# Reading a Helical Binding Surface: A Binder for a DUF1330 Domain-Containing Protein

The target is a DUF1330 domain-containing protein from Acidimicrobiales.

Target sequence: MTNSNGSGPDLHVEPTRAQIERLLGAGTEGPVTMLNLLRYKDLADYSKCPELAPEATISGREAYESYSLGVLPILAELGAEVLLFGPCHPTLIGPETEAWDDIALIRYPGVDSFISMTTSEDYLAIGGHRNAALADSRLVPTGAVAP

Starting binder sequence: MTARERVQKQIEENKKYGAKELKKYREAGDEEDARRFRADLLGKITRYIDRKPSLSDEEKTALAEEFSSFLHSQ

This is the structural model for those sequences.
Amino acid sequence: MTNSNGSGPDLHVEPTRAQIERLLGAGTEGPVTMLNLLRYKDLADYSKCPELAPEATISGREAYESYSLGVLPILAELGAEVLLFGPCHPTLIGPETEAWDDIALIRYPGVDSFISMTTSEDYLAIGGHRNAALADSRLVPTGAVAP
Amino acid sequence: MTARERVQKQIEENKKYGAKELKKYREAGDEEDARRFRADLLGKITRYIDRKPSLSDEEKTALAEEFSSFLHSQ
Repeated sequence: MTNSNGSGPDLHVEPTRAQIERLLGAGTEGPVTMLNLLRYKDLADYSKCPELAPEATISGREAYESYSLGVLPILAELGAEVLLFGPCHPTLIGPETEAWDDIALIRYPGVDSFISMTTSEDYLAIGGHRNAALADSRLVPTGAVAP
Repeated sequence: MTARERVQKQIEENKKYGAKELKKYREAGDEEDARRFRADLLGKITRYIDRKPSLSDEEKTALAEEFSSFLHSQ
């Protein structure tokens, strides 16, 4: 069975203005680790960024790989660190319909560095690959609180 | 920026990134992590290059081989 459930309007790929404002308003100091849960489209959709589109149709996972090639050098330059990237196994506790392909944990020096990255010219030049790749995602900032 | 120029820019940025990360592994003496990192990055670059139909097969091979040689020199 092909996966057709990744294209609906209730799916989440980019933050809203209110979500960005909430992040900034929290006043979080120090490092922030961003938890990414990722679900890929079967076929990447470059309609919002046709200038990045390959001539041949590629999968969402392949598009995310292109995003990774663009963003990893940027992360390294700003002092961010990829703490974990790998496949998600089936959800043990959660709705039966919930499925994620990959998880990423990326620690940024601070919320300001994350925001600066996402608004930078270098990031904007390649960020469209992420939008093209994802059917759904979660991006959860985590605090630097001693466990 | 043209499509070719975008490809070349991505390759150069990933040479810089690869050199920086391999230096960290080298200084830590962690040869296993270095090997895994090198293989993973080369794989990503090779697949990225292969997806560019504006590049000939000869160009794709030359770019991937040059990138591989660069990483191994690090």

Every structure and every effect described here is computed, resting on how a structure prediction model judges the interface, and none is measured.

## Y17L/K20M

Once Y17L/K20M is in the sequence, affinity is predicted to be lower, and the parent sequence stays as it was. Both residues lie on the binder's first helix. In the parent, Y17 lays its ring against the target's L72, P73 and A76, while K20 only grazes the target's A76 and E77. In the mutant, L17 keeps just a light touch on the same three residues, although M20 now rests on A76. The smaller leucine probably covers this apolar patch less well than the broad aromatic ring, but the two swaps are not separated.

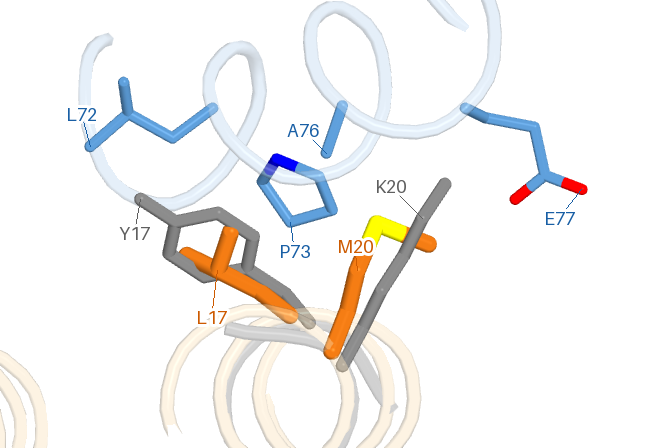
Y17L/K20M on the binder, with the old side chains in gray, the new ones in orange, and the target's L72, P73, A76 and E77 in blue. Only one of the repeated predictions is pictured each time, with dashes for its possible hydrogen bonds; some don't hold up in repeat predictions, and the text doesn't count them.

## Q10N

I'd call Q10N a predicted loser for binding the target, so the parent sequence is kept. Q10 sits on the binder's first helix, where its side chain hydrogen-bonds to the backbone of the target's G70. Asparagine carries the same amide group on a shorter side chain, and in the model it holds no lasting contact with the target. The likely reason is reach: the chemistry is retained, but the length is not. This swap is made alone, so the predicted loss belongs to it.

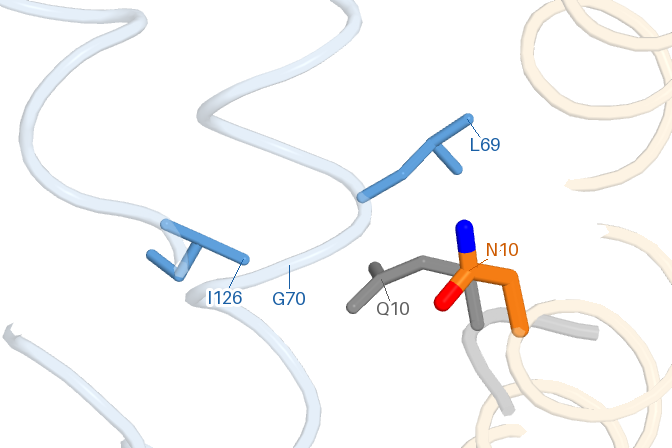
Q10N on the binder, shown near the target's L69, G70 and I126.

## K44H/R51N

The outcome of K44H/R51N for engagement of the target is a large predicted loss, and neither swap is carried forward. Both positions are on the binder's second helix. K44 lies against the target's L69. R51 does much more: it packs on the target's I58 and E62, hydrogen-bonds to the backbone of E62 and to S66, and forms a salt bridge with E65. The model places neither H44 nor N51 with confidence, so their new contacts can't be read. Asparagine has no charge to offer E65, which plausibly accounts for part of the drop, though the share due to K44H is unknown.

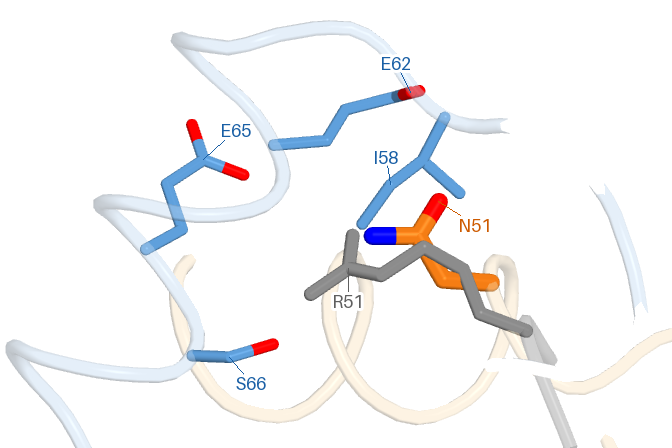
R51N on the binder, facing the target's I58, E62, E65 and S66.

## R47K/Y48F

Bearing the R47K/Y48F substitutions, the binder is predicted to bind the target less strongly, and the parent sequence remains in place. These neighbors sit on the binder's second helix. R47 packs on the target's E65 and pairs with its charge; K47 keeps the salt bridge but not the packing. Y48 lies on the target's L69, and F48 does the same. Nearby, the binder's R51 loses its own salt bridge with E65. The weaker hold on this acidic residue may explain the result, but the model can't say which swap is responsible.

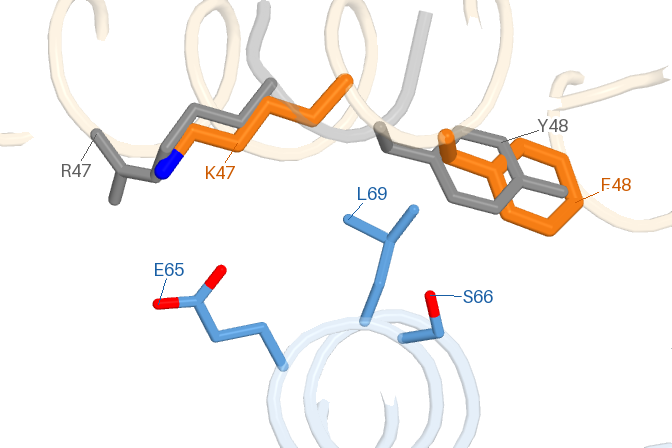
R47K and Y48F on the binder, beside the target's E65, S66 and L69.

## R47N/P53R

The modeled complex suggests that R47N/P53R, versus the parent sequence, loosens binding to the target; the parent is retained. R47, on the second helix, packs on the target's E65 and forms a salt bridge with it. P53, in the loop that follows, rests on the target's E55. Neither N47 nor R53 has a reliable position in the model. Asparagine is neutral, so the charge pairing with E65 is presumably gone. R53 brings a positive charge close to the acidic E55, yet any benefit from that is not enough to rescue the pair.

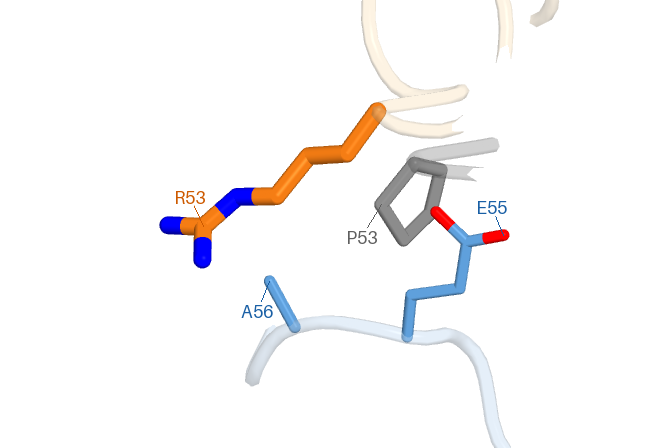
P53R in the binder's loop, near the target's E55 and A56.

## R47I

With R47I in place, binding to the target is predicted to be far weaker than for the parent sequence, which therefore stands. Here the second-helix arginine is changed alone, so the whole effect is its own. The parent's R47 both packs on the target's E65 and pairs with its charge. Isoleucine is apolar and can't form a salt bridge, and the model is unsure where its side chain goes. An uncharged, greasy group facing a glutamate is a plausible reason for so large a drop.

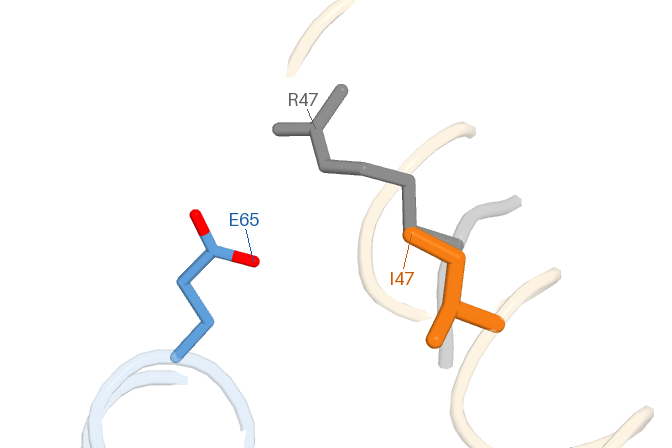
R47I on the binder, opposite the target's E65.

## N14S/R47H

Once N14S/R47H is in the sequence, affinity is predicted to be far lower, and the parent sequence goes forward unchanged. N14, on the first helix, uses its side chain to hydrogen-bond to the backbone of the target's L69. R47, on the second, packs on and pairs with the target's E65. Neither S14 nor H47 is placed confidently. Serine is shorter than asparagine, and histidine is a less dependable positive charge than arginine, so both anchors may suffer. How the loss divides between them can't be told.

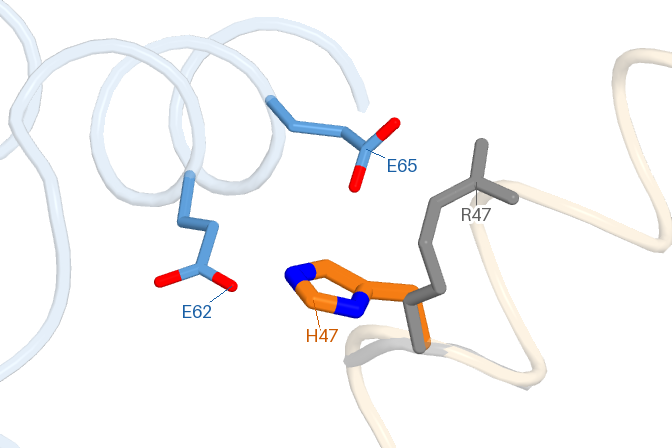
R47H on the binder, laid onto the pose of the earlier design, near the target's E62 and E65.

## K44L

I'd call K44L a predicted winner for binding the target, and it becomes part of the parent sequence. Residue 44 is on the binder's second helix, where the lysine packs on the target's L69. Leucine keeps that contact and also lies against the target's E65. An apolar side chain is probably a better match for L69 than one ending in a charge, which would prefer water. Because the swap is made alone, the predicted gain is its own.

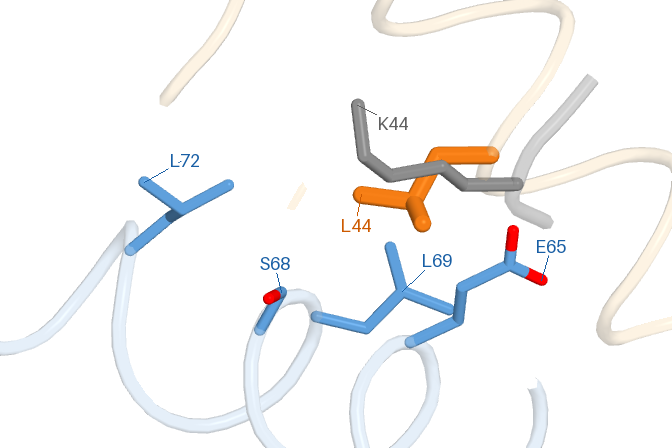
K44L on the binder, among the target's E65, S68, L69 and L72.

## K52V/E65D

The outcome of K52V/E65D for engagement of the target is a predicted improvement, and both swaps join the parent sequence alongside K44L. The binder's K52 is in the loop after the second helix and has no lasting contact with the target; V52 just brushes the target's E55. The binder's own E65, not to be confused with the target's E65, is on the third helix and touches nothing on the target before or after the change to aspartate. So slight a new contact hardly explains the gain, and neither swap can be given the credit.

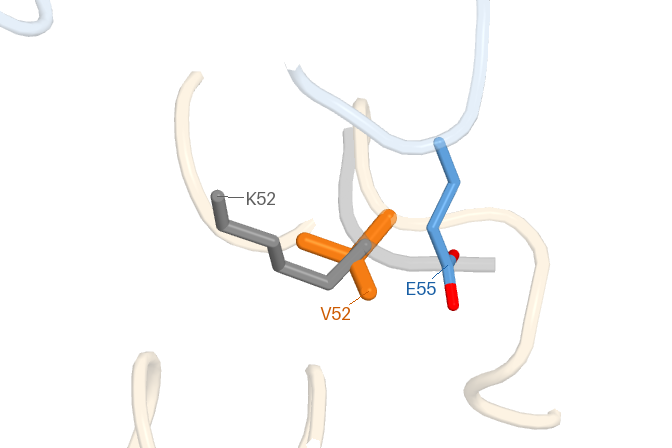
K52V in the binder's loop, near the target's E55.

## A3M/R47F

Bearing the A3M/R47F substitutions, the binder is predicted to bind the target far less strongly, so both are dropped. On the first helix, A3 packs on the target's E55, while M3 only skims E51. On the second, R47 gives up its packing and salt bridge with the target's E65, and F47 settles on E62 instead. The binder's R51 then loses its contacts with E62 and its salt bridge with E65, although N14 gains packing on L69. A bulky, uncharged ring amid these acidic residues probably disturbs the neighboring arginine, but A3M may contribute too.

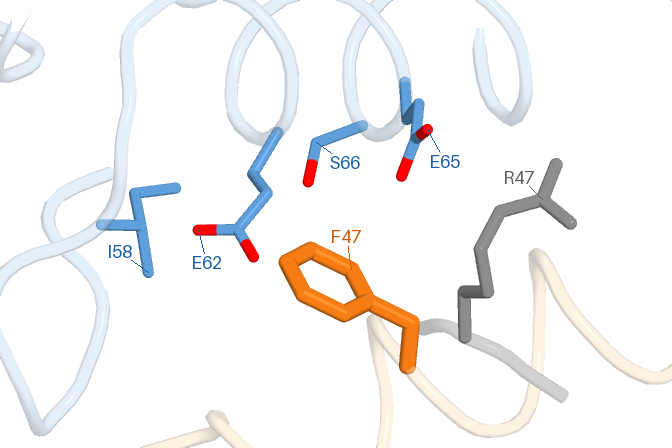
R47F on the binder, near the target's I58, E62, E65 and S66.

## K20E/R47Q

The modeled complex suggests that K20E/R47Q, versus the parent sequence, greatly loosens binding to the target, and the parent is kept. In the current parent, K20 on the first helix forms a salt bridge with the target's E77; E20 makes no lasting contact. R47 on the second helix packs on and pairs with the target's E65, where Q47 has only a faint touch. N14 gains packing on L69, evidently without making up the difference. Both swaps remove a positive charge that faces an acidic residue, and K20E puts a negative one in its place, which is likely to repel. Their separate effects remain unknown.

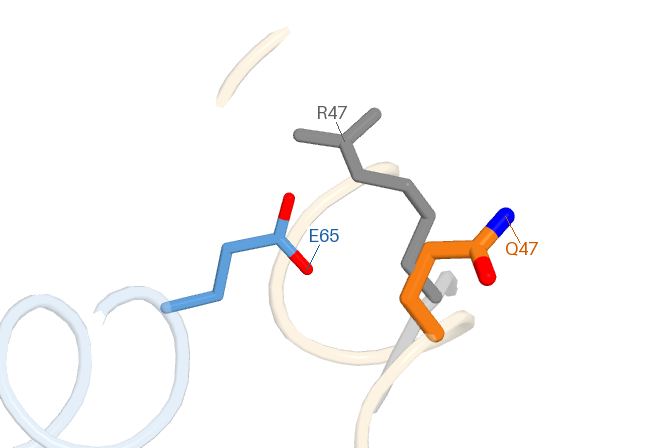
R47Q on the binder, facing the target's E65.

## Q10M/I45M

With Q10M/I45M in place, binding to the target is predicted to be stronger than for the parent sequence, and both swaps are carried forward. Q10 on the first helix and I45 on the second each pack on the target's L69 in the current parent, and both methionines do the same. Around them, the binder's Y48 gains packing on the target's S66, while R47 loses its packing on E65. Long, flexible, apolar side chains plausibly suit the leucine, but the listed contacts barely change, and the gain can't be assigned to either swap.

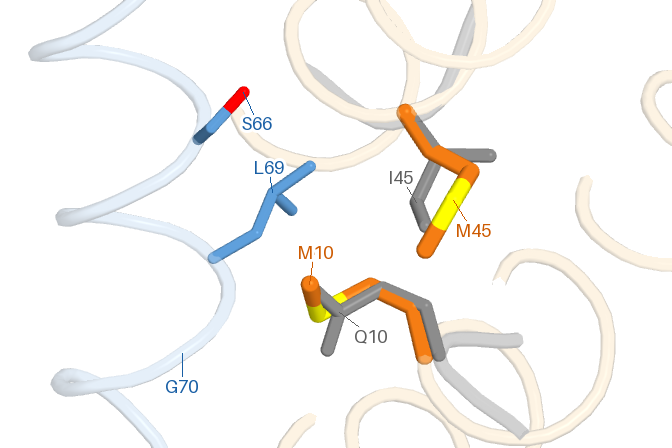
Q10M and I45M on the binder, around the target's S66, L69 and G70.

## S69N

Once S69N is in the sequence, affinity is predicted to be essentially unchanged, and the parent sequence is left alone. This is the binder's S69, on its third helix, away from the target. Neither the serine nor the asparagine makes a lasting contact across the interface. Exchanging one small polar residue for another at such a distance gives the target little to respond to.

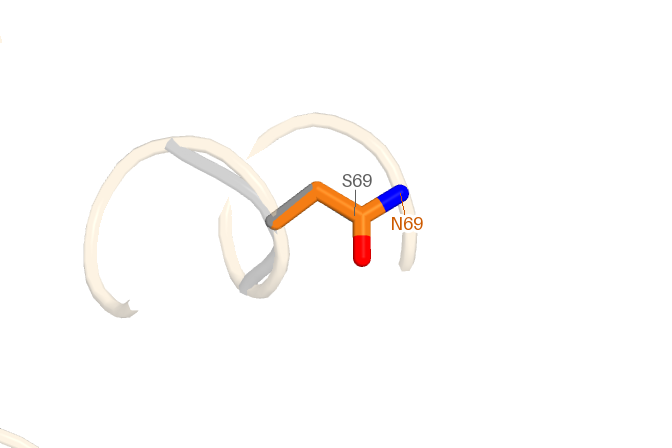
S69N on the binder's third helix, with no target residue close enough to be drawn.

## R6K/S73A

I'd call R6K/S73A neutral for binding the target, by prediction, and the parent sequence is not updated. R6, on the first helix, has a light touch on the target's E51 and L52. K6 instead hydrogen-bonds through its side chain to the backbone of E51. S73, on the third helix, is clear of the target both as serine and as alanine. Lysine keeps the positive charge at position 6, which may be why little changes; the added hydrogen bond brings no visible predicted benefit.

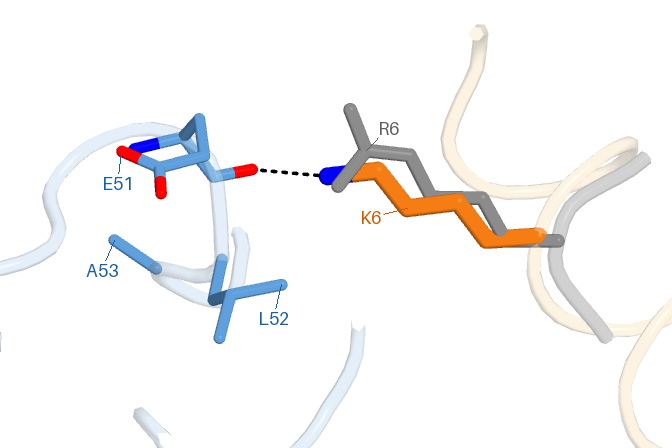
R6K on the binder, near the target's E51, L52 and A53.

## R6I/P53L

The outcome of R6I/P53L for engagement of the target is a predicted loss, and the parent sequence persists. I6 gives up the light contact that R6 has with the target's E51 and L52. In the loop, P53 packs on the target's E55 and A56, whereas L53 keeps only A56. Isoleucine also removes a positive charge from beside the acidic E51, a plausible handicap. Since the two swaps arrive together, the loss may come from either or both.

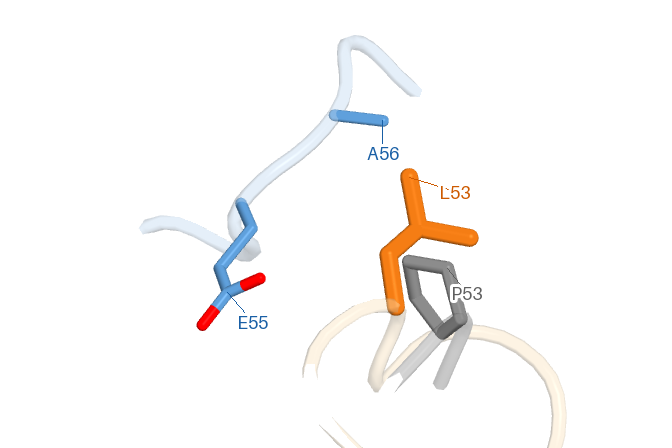
P53L in the binder's loop, beside the target's E55 and A56.

## R6W/N14V

Bearing the R6W/N14V substitutions, the binder is predicted to bind the target far less strongly, and neither is kept. Both are on the first helix. W6 leaves the target's E51 and L52 and packs on A125. V14 rests on the target's L69 and P73 but can't make the side-chain hydrogen bond that N14 has with the backbone of L69. Elsewhere, the binder's L44 loses L69, Y48 loses S66 and P53 loses A56, while R51 gains a hydrogen bond to S66. The large tryptophan may shift how the binder sits, though N14V could be as much to blame.

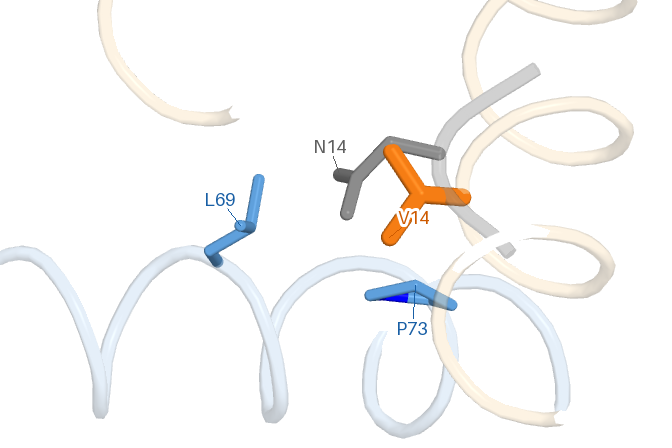
N14V on the binder, near the target's L69 and P73.

## R6K/S68A

The modeled complex suggests that R6K/S68A, versus the parent sequence, does not change binding to the target, so the parent stays. K6 now merely grazes the target's E51 and A53, much as R6 grazes E51 and L52. The binder's S68, on the third helix, has no lasting contact with the target, and neither does A68. Keeping a positive charge at position 6 again seems enough to preserve the predicted strength.

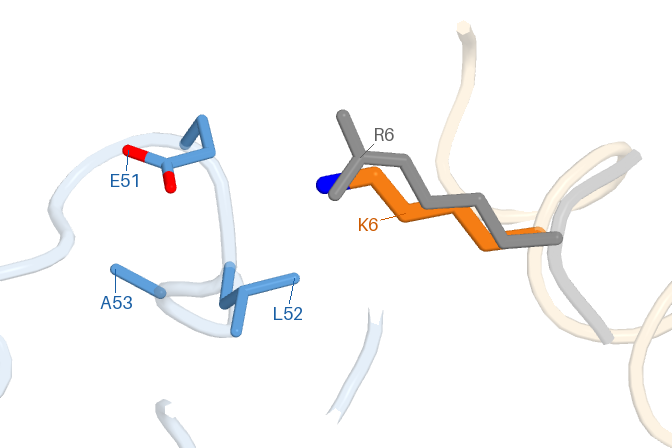
R6K on the binder, close to the target's E51, L52 and A53.

## The final sequence

The overall best is the parent sequence carrying K44L, K52V/E65D and Q10M/I45M, predicted to bind far more strongly than the starting binder.

Final binder sequence: MTARERVQKMIEENKKYGAKELKKYREAGDEEDARRFRADLLGLMTRYIDRVPSLSDEEKTALADEFSSFLHSQ

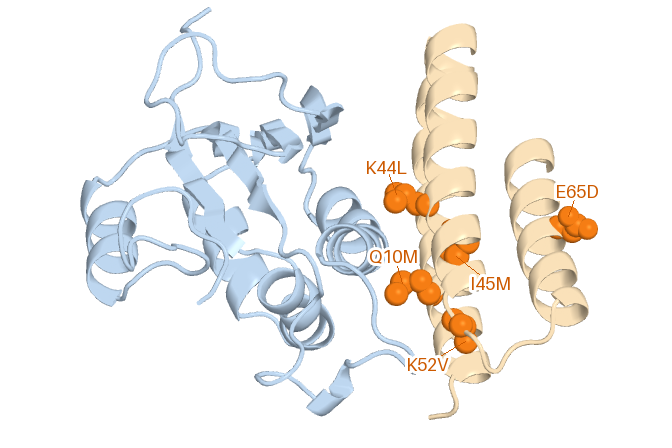
The whole final complex, with the target in pale blue, the binder in pale orange, and the side chains that differ from the start as orange spheres.

## What this target wants from a binder

The predictions favor an apolar center ringed by positive charge. The target's L69 is the hub. Leucine at binder position 44 is the clearest gain, and methionines at 10 and 45 help as a pair. A short polar residue at 10 is best avoided, as Q10N shows.

Beside that hub, the target's E65 calls for arginine at binder position 47. Isoleucine alone is very costly there, and lysine, asparagine, histidine, phenylalanine and glutamine all appear in weaker mutants, each with a partner swap that may share the blame. R51 reaches the same acidic stretch and is worth keeping, though its only test is paired.

On the first helix, N14 is best left to hydrogen-bond to the backbone of L69, and Y17 to cover L72, P73 and A76; both lessons come from paired swaps. Position 20 is less certain, but an acidic residue facing the target's E77 looks unwise. Position 6 accepts lysine or arginine, while isoleucine and tryptophan appear only in losing pairs.

In the loop, proline at 53 is the safer choice against E55 and A56. On the third helix, S68A, S69N and S73A bring no predicted change, so that face offers little leverage on binding.